Researcher: The target is a DUF2147 domain-containing protein from Alphaproteobacteria. Its site is a surface of strands and adjoining loops, and the binder is a nanobody.

Target sequence: MRHLSFCLAPLMVLNASPAYADSAHVGSEHIKGQWARDDGRSRVEISRCGDDWCAVNLWIKPGTKDEKAGDVLIMTLKPEGDKSLSGSAYDPQRKLTYSIRIKTGAEVMTTEGCFLGLFCRSVQWSRL

Starting nanobody: EVQLVESGGGLVQAGGSLRLSCVASGITLGKHVIAWYRQPPGNERDWVATIFPDFTVYADSVKGRFTVSRDNAKNTLYLQMNSLEPEDTATYYCWDPQNKIWGQGTLVTVSS

Backbone model:
């Protein structure tokens, strides 16, 4: 008896759902909508703005410095593998551009912003 | 040159309605992100609403009472304000974040 001669063929083959591949090529639309920052400091709305994505601060926790409700971030994003987006983010309030990567998900999203390629910060968001 | 010009402000009693206009030149409103802000007397500017090409977002304090609309033929943005309250008293501004251009503002006074 050879352990590796058999695959678990009947089980895995019948349960494959090929129609699910559709989600991969529309992954950028997963970032659309309202999101709460998991540390409770802000809520944002993300939507298309031309060929870009725009995020607007819906609410900022009182006492927060240097961020206000209504602040806009303009993101130029392209797919980077499955369920990831990458590109640049322009903050017109501060005239700053930084790199951004987003791990997309239906209920949770992680954003990583890097300034000068060296100073990186990751933030986790939950869909509202 | 980008310009934003607000109008339509005035005195209104609580519970009343008012419609503000923001006429743009130098940009095409249907392709830009434009915002309404307001500055209450003696306070800093507060965000009211932002219109995207496909959709509009409102601050919690005005949701359900204020509506933004756009007339692309006139390159004009509107702010319809209903159920006005004294705390809505402010100078109202248009803001173009991409060009960093503010309008001159239009004053709204809501009396009790």
């Amino acid at each position: 008896m050879r352990h590796l001669s058999f695959c678990l063929a009947p089980l895995m083959v019948l349960n494959a759902s090929p129609a699910y591949a559709d989600s991969a090529h529309v992954g950028s639309e997963h970032i659309k909508g309202q999101w709460a920052r998991d540390d409770g400091r802000s809520r944002v709305e993300i939507s298309r703005c031309g060929d870009d994505w725009c995020a607007v601060n819906l609410w900022i926790k009182p006492g927060t410095k240097d961020e206000k409700a209504g602040d806009v971030l303009i993101m130029t994003l392209k797919p980077e593998g499955d369920k990831s987006l990458s590109g640049s983010a322009y903050d017109p309030q501060r005239k700053l551009t930084y790199s951004i990567r987003i791990k997309t998900g239906a209920e949770v999203m992680t954003t990583e912003g890097c300034f000068l390629g060296l100073f990186c910060r990751s933030v986790q968001w939950s869909r509202l | 040159e980008v310009q934003l010009v607000e109008s339509g402000g005035g005195l209104v009693q609580a519970g009343g309605s008012l419609r503000l206009s923001c006429v743009a030149s130098g940009i095409t409103l249907g392709k830009h992100v434009i915002a309404w802000y307001r500055q209450p007397p003696g306070n800093e500017r507060d965000w009211v609403a932002t219109i995207f090409p496909d959709f509009t977002v409102y601050a919690d304090s005005v949701k359900g009472r204020f509506t933004v609309s756009r007339d692309n033929a006139k390159n004009t943005l509107y702010l319809q304000m209903n159920s006005l309250e004294p705390e809505d008293t402010a100078t109202y501004y248009c803001w173009d974040p991409q060009n960093k251009i503010w309008g001159q503002g239009t004053l709204v006074t809501v009396s009790s």

Modeller: All structures and binding effects here are computed, not measured. Numbering runs sequentially along each chain, without an antibody scheme. Initially, all three binder CDR loops touch the target, while framework Y37 hydrogen-bonds to the target's G70 backbone and framework E44 forms a salt bridge with its K68.

Researcher: Binder P97, in CDR3, rests on target V72. Is P to T at position 97 expected to increase affinity?

Modeller: No, a decrease is expected. No reliable pose emerges, but proline's rigidity may help shape the loop.

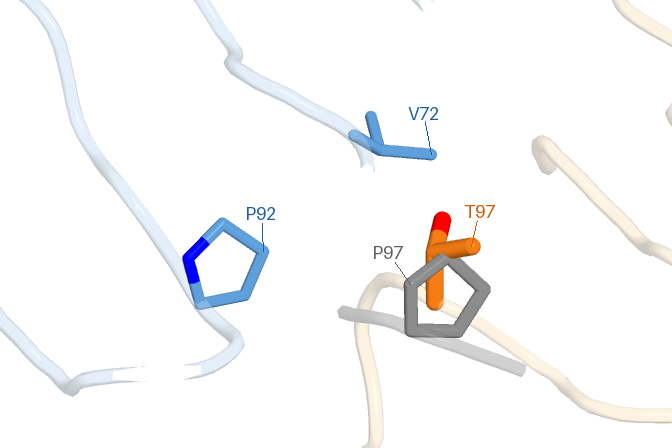
P to T at position 97 on the earlier pose, with the old side chain gray, the new orange, and target V72 and P92 blue. The close-ups each come from a single predicted structure, whose polar contacts are dashed; the text goes by what most predictions agree on, which may be fewer bonds.

Researcher: In CDR2, F52 lies against target S47 and V56. After F to E at position 52, how well does the nanobody bind?

Modeller: Probably far less well than before. Its placement is uncertain; a carboxylate likely suits this partly nonpolar patch poorly.

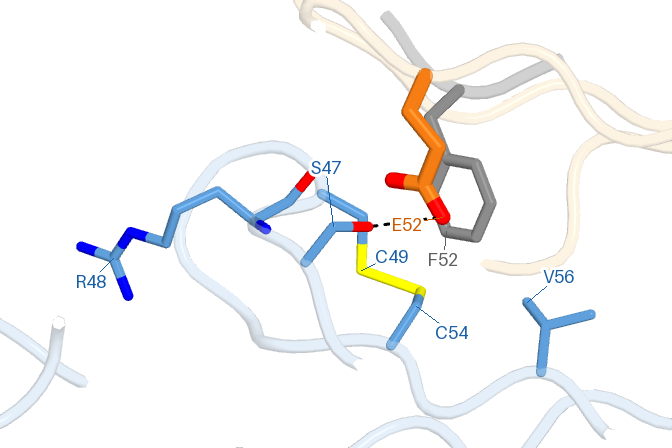
F to E at position 52, with target S47, C49, C54 and V56.

Researcher: CDR2's V57 touches target E45 and L58. How should V to H at position 57 rank against the working design?

Modeller: About level in predicted binding, so valine stays. Histidine keeps the L58 contact and hydrogen-bonds to E45, while binder Q98 reaches target C54. The new bond may only repay the cost of displacing water.

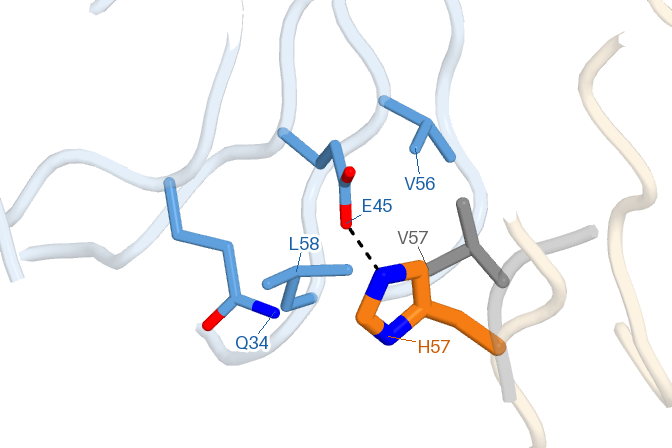
V to H at position 57, with target E45 and L58.

Researcher: F52 contacts target S47 and V56, while its CDR2 neighbor D54 has no lasting partner. Do F to R at position 52 and D to S at position 54 make a better binder?

Modeller: No, a far worse one is predicted, with no dependable pose. Exchanging the ring for a charge may again be responsible, though serine could contribute.

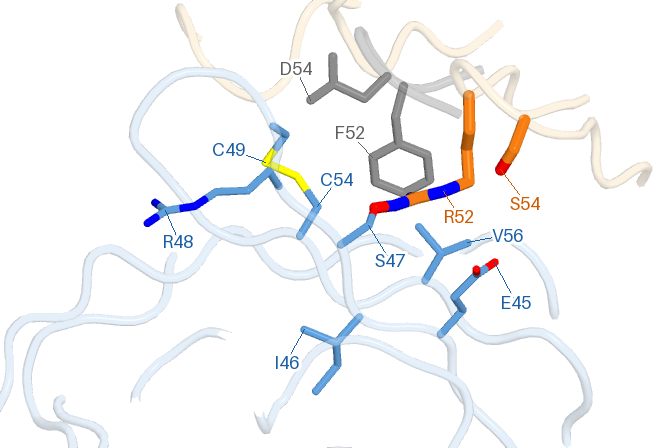
F to R at position 52 and D to S at position 54, with target S47, R48 and V56.

Researcher: CDR2's T50 only grazes target V56. What does T to F at position 50 do to binding?

Modeller: Predicted binding becomes much weaker, and the pose is unresolved. There may be too little room for a ring.

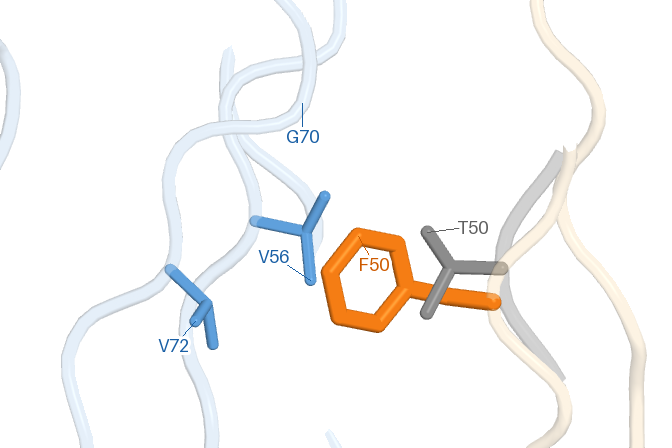
T to F at position 50, with target V56, G70 and V72.

Researcher: Binder F52 meets target S47 and V56, and CDR3's Q98 meets target I74. Do F to Y at position 52 and Q to N at position 98 weaken or strengthen association?

Modeller: They are predicted to weaken it greatly, leaving no trustworthy pose. The added hydroxyl, the shorter amide side chain or both could be responsible.

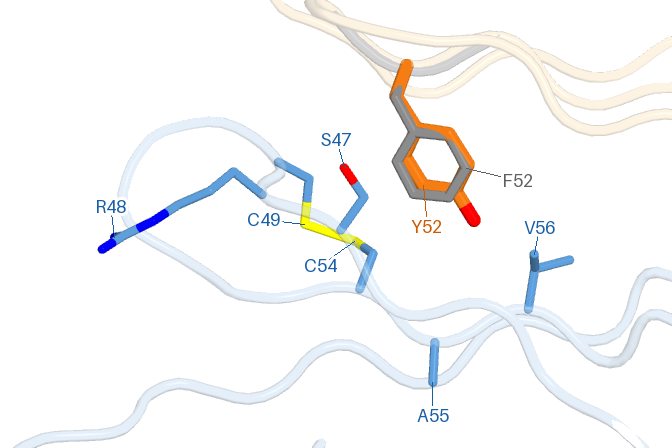
F to Y at position 52 on the earlier pose, with target S47, C49, C54 and V56.

Researcher: CDR2's P53 just brushes target R48. Is P to W at position 53 expected to increase affinity?

Modeller: Yes, a large increase is expected, and this becomes the working design. Tryptophan lies against target C49 and G50, and the nanobody shifts. Binder V33 gains target V72, while binder Y37 meets target K68 and moves its hydrogen bond from the G70 backbone to that of A69. Binder E44 loses its salt bridge, and binder F52 leaves target S47. The gain could reflect the new packing or a loop freed from proline's constraint.

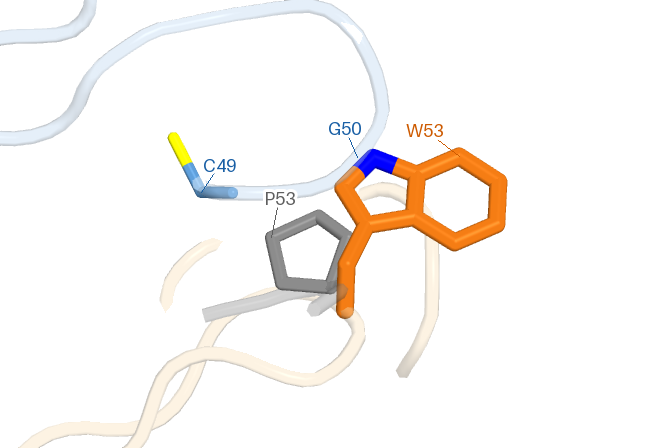
P to W at position 53, with the old binder laid onto the new pose beside target C49 and G50.

Researcher: Binder T50 now touches target V56 and hydrogen-bonds to the G70 backbone, while binder F52 covers target C49, C54 and I74. After T to E at position 50 and F to W at position 52, how well does it bind?

Modeller: Probably much less well, with no convincing placement. Both side chains grow, so crowding is plausible, as is a buried charge, but their effects cannot be separated.

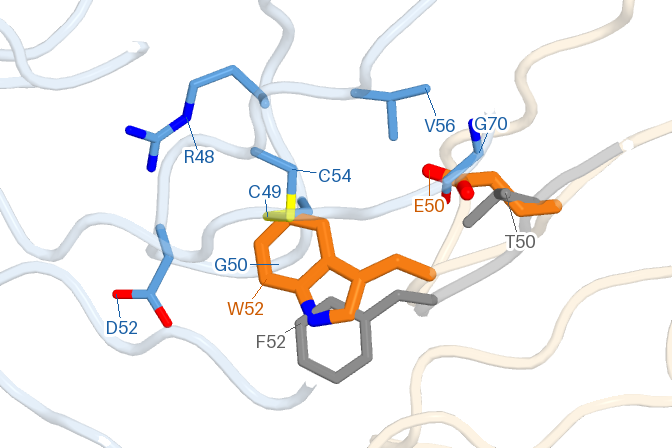
T to E at position 50 and F to W at position 52 on the earlier pose, with target C49, C54, V56 and G70.

Researcher: Binder W53 touches target C49 and G50. Binder Q98 lies against target Y90 and K95, its backbone hydrogen-bonding to the latter. Where does a design with W to I at position 53 and Q to F at position 98 rank?

Modeller: Far below the working design in predicted binding. Isoleucine keeps only C49, and phenylalanine moves to target I74. The nanobody shifts, regaining the E44 salt bridge but losing Y37's contacts with target K68 and A69. Together, the replacements seem to favor something like the starting arrangement.

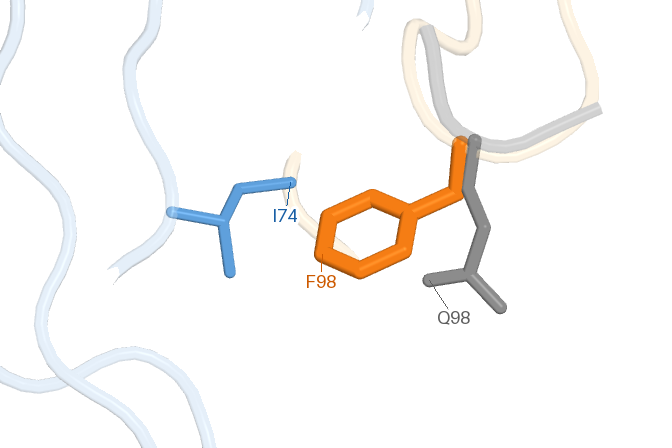
Q to F at position 98, with the old binder laid onto the new pose beside target I74.

Researcher: Binder T50 contacts target V56 and bonds to the G70 backbone. Does T to K at position 50 make a better binder?

Modeller: No, a far worse one is predicted, without a reliable pose. As with phenylalanine, a larger residue probably cannot fit where threonine does.

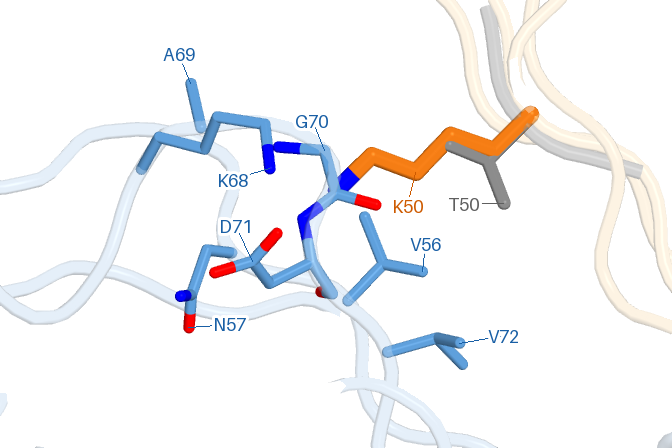
T to K at position 50 on the earlier pose, with target V56, G70 and V72.

Researcher: Binder F52 sits on target C49, C54 and I74. What follows from F to Y at position 52 alone?

Modeller: Predicted binding becomes stronger, and tyrosine is carried forward. It keeps the same partners, while binder Q98 switches from packing against target Y90 to hydrogen-bonding with it. The hydroxyl has no evident bond to explain the gain. The earlier loss involving tyrosine may therefore reflect the accompanying asparagine or the earlier pose.

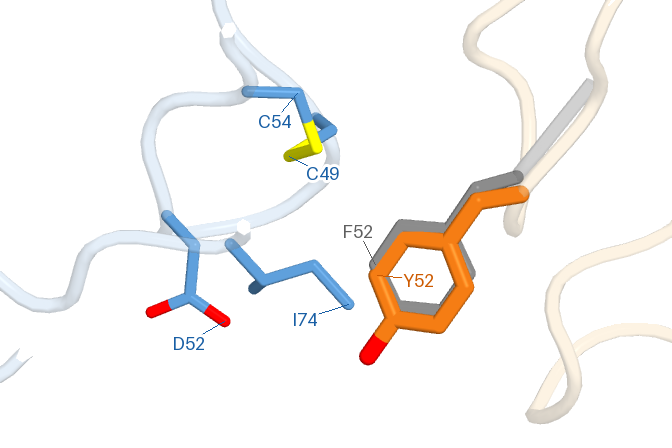
F to Y at position 52, with target C49, D52, C54 and I74.

Researcher: CDR1's H32 makes no persistent target contact. Does H to N at position 32 weaken or strengthen association?

Modeller: Neither, by prediction, so histidine stays. Asparagine also finds no steady partner, which probably explains the tolerance.

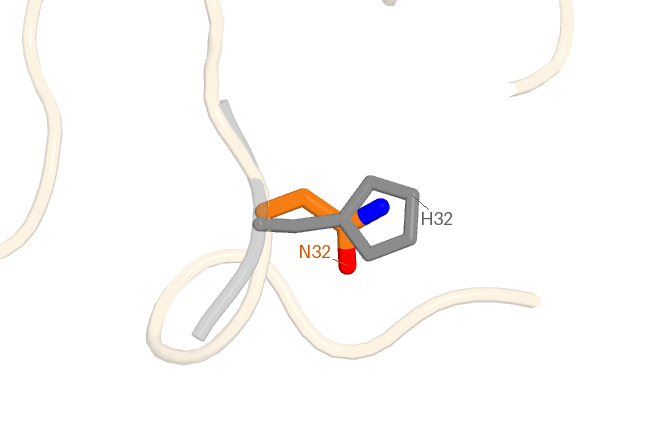
H to N at position 32, with no target residue close enough to draw.

Researcher: CDR1's V33 touches target V72 and P92, while binder W53 by now has no stable contact. Are V to P at position 33 and W to G at position 53 expected to increase affinity?

Modeller: Yes, an increase is expected, and both enter the working design. Proline keeps valine's partners and glycine has none, so contacts do not explain it. Either replacement might improve loop geometry. Tryptophan's bulk is apparently dispensable in this design.

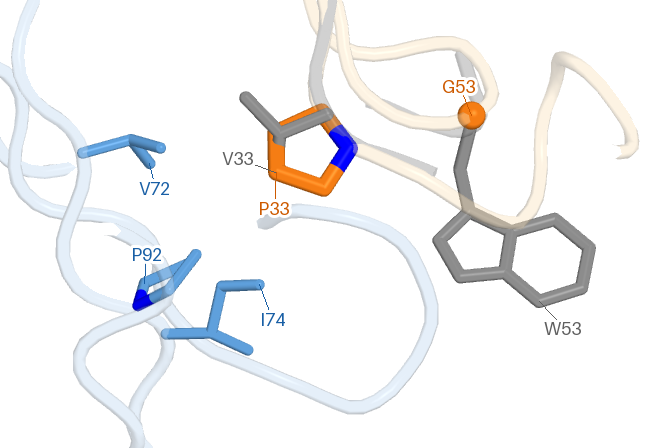
V to P at position 33 and W to G at position 53, with target V72, I74 and P92.

Researcher: Binder V57 now rests on target V56. After V to M at position 57, how well does it bind?

Modeller: Probably about as well as before, so valine remains. Methionine touches target E45 as well as V56, and binder W102 gains target K68. However, binder T50 and Q98 lose their packing against target V72 and K95, respectively, so the changes may cancel.

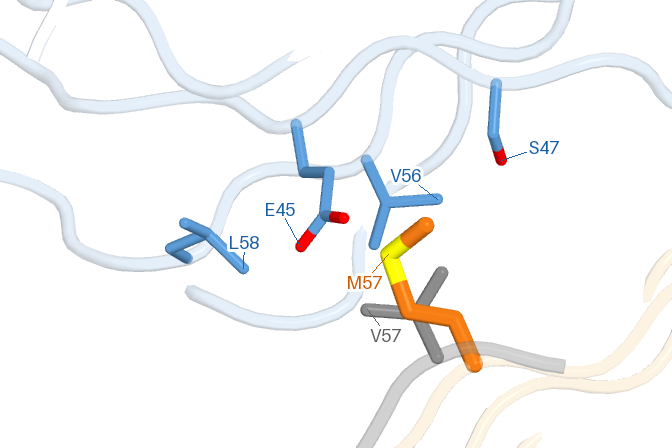
V to M at position 57, with target E45 and V56.

Researcher: At that same contact with target V56, how should V to A at position 57 rank?

Modeller: Level with the working design in predicted binding, and it is not adopted. Alanine still reaches V56, and binder W102 again meets target K68. Side-chain size seems to matter little here.

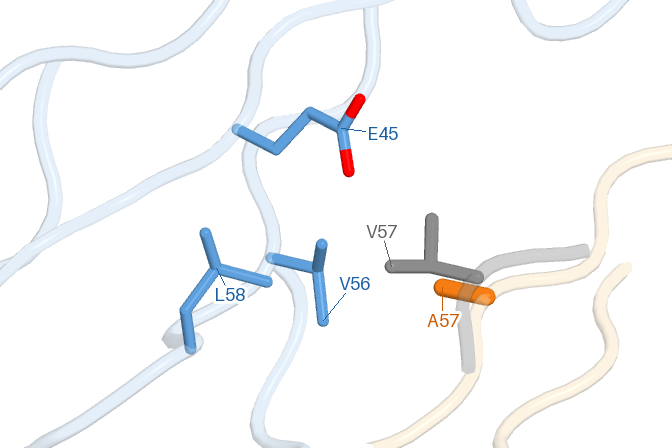
V to A at position 57, with target E45, V56 and L58.

Researcher: Binder Y52 spans target C49, C54 and I74. Does Y to P at position 52 make a better binder?

Modeller: No, the prediction is far worse. Proline touches target C54 and V72, missing C49 and I74. Binder T50 moves from target V72 to V56, which binder F55 leaves. Proline probably covers too little of this nonpolar surface and may distort CDR2.

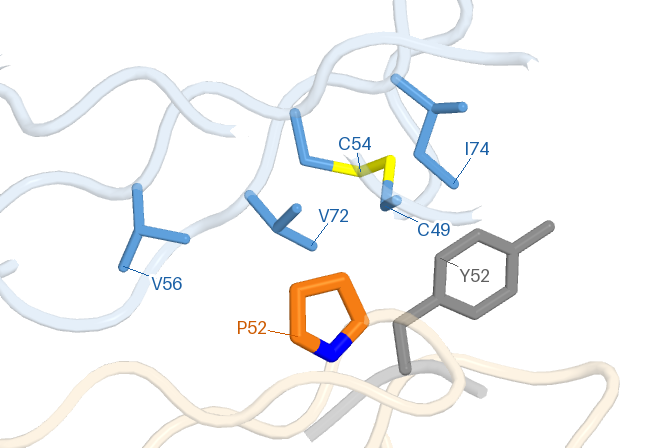
Y to P at position 52, with target C49, C54, V72 and I74.

Researcher: Starting from those same tyrosine contacts, does Y to G at position 52 weaken or strengthen association?

Modeller: It is predicted to weaken it sharply. Glycine holds no steady contact, and the nanobody shifts. Binder P33 trades target V72 and P92 for C54, and binder Y37 loses target K68. Binder V57 and P97 pick up target L58 and V72, respectively. The ring likely anchors the whole arrangement.

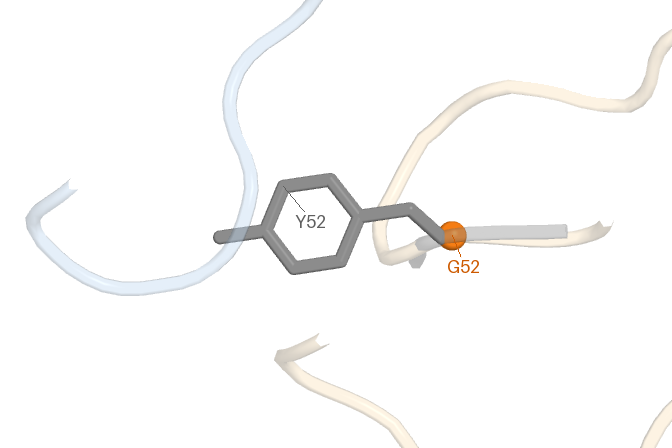
Y to G at position 52, with the old binder laid onto the new pose and no target residue close enough to draw.

Researcher: Which design is best overall?

Modeller: The one carrying V to P at position 33, F to Y at position 52 and P to G at position 53. Its predicted binding is far better than the start's, and its interface is modelled with confidence.

Final sequence: EVQLVESGGGLVQAGGSLRLSCVASGITLGKHPIAWYRQPPGNERDWVATIYGDFTVYADSVKGRFTVSRDNAKNTLYLQMNSLEPEDTATYYCWDPQNKIWGQGTLVTVSS

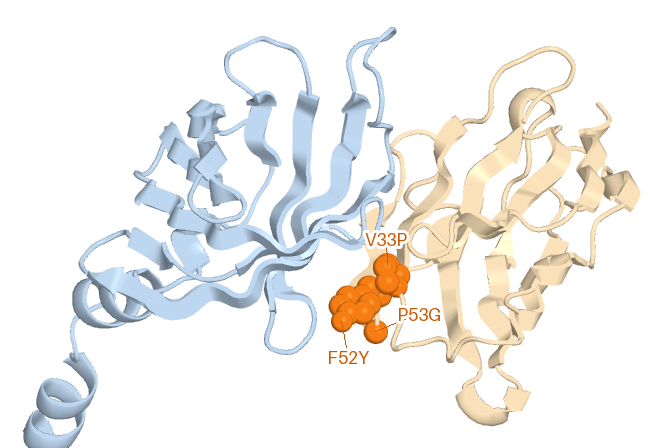
The whole final complex, target pale blue and binder pale orange, with side chains that differ from the start as orange spheres.

Researcher: What does this target want from a binder?

Modeller: The predictions favor an aromatic ring at binder position 52, preferably tyrosine in this pose, over target C49, C54 and I74. They also favor small, polar threonine at 50, bonding to the target's G70 backbone. Proline at 33 and glycine at 53 are favored as a pair. In CDR3, they support keeping P97 by target Q93 and, less certainly, Q98 by target Y90 and K95.

Binder Y37, W47, F55 and W95 add aromatic packing, though no replacement tests them, while positions 32 and 57 tolerate the changes tried. The predictions argue against bulky or charged residues at 50, and against charge, proline or glycine at 52.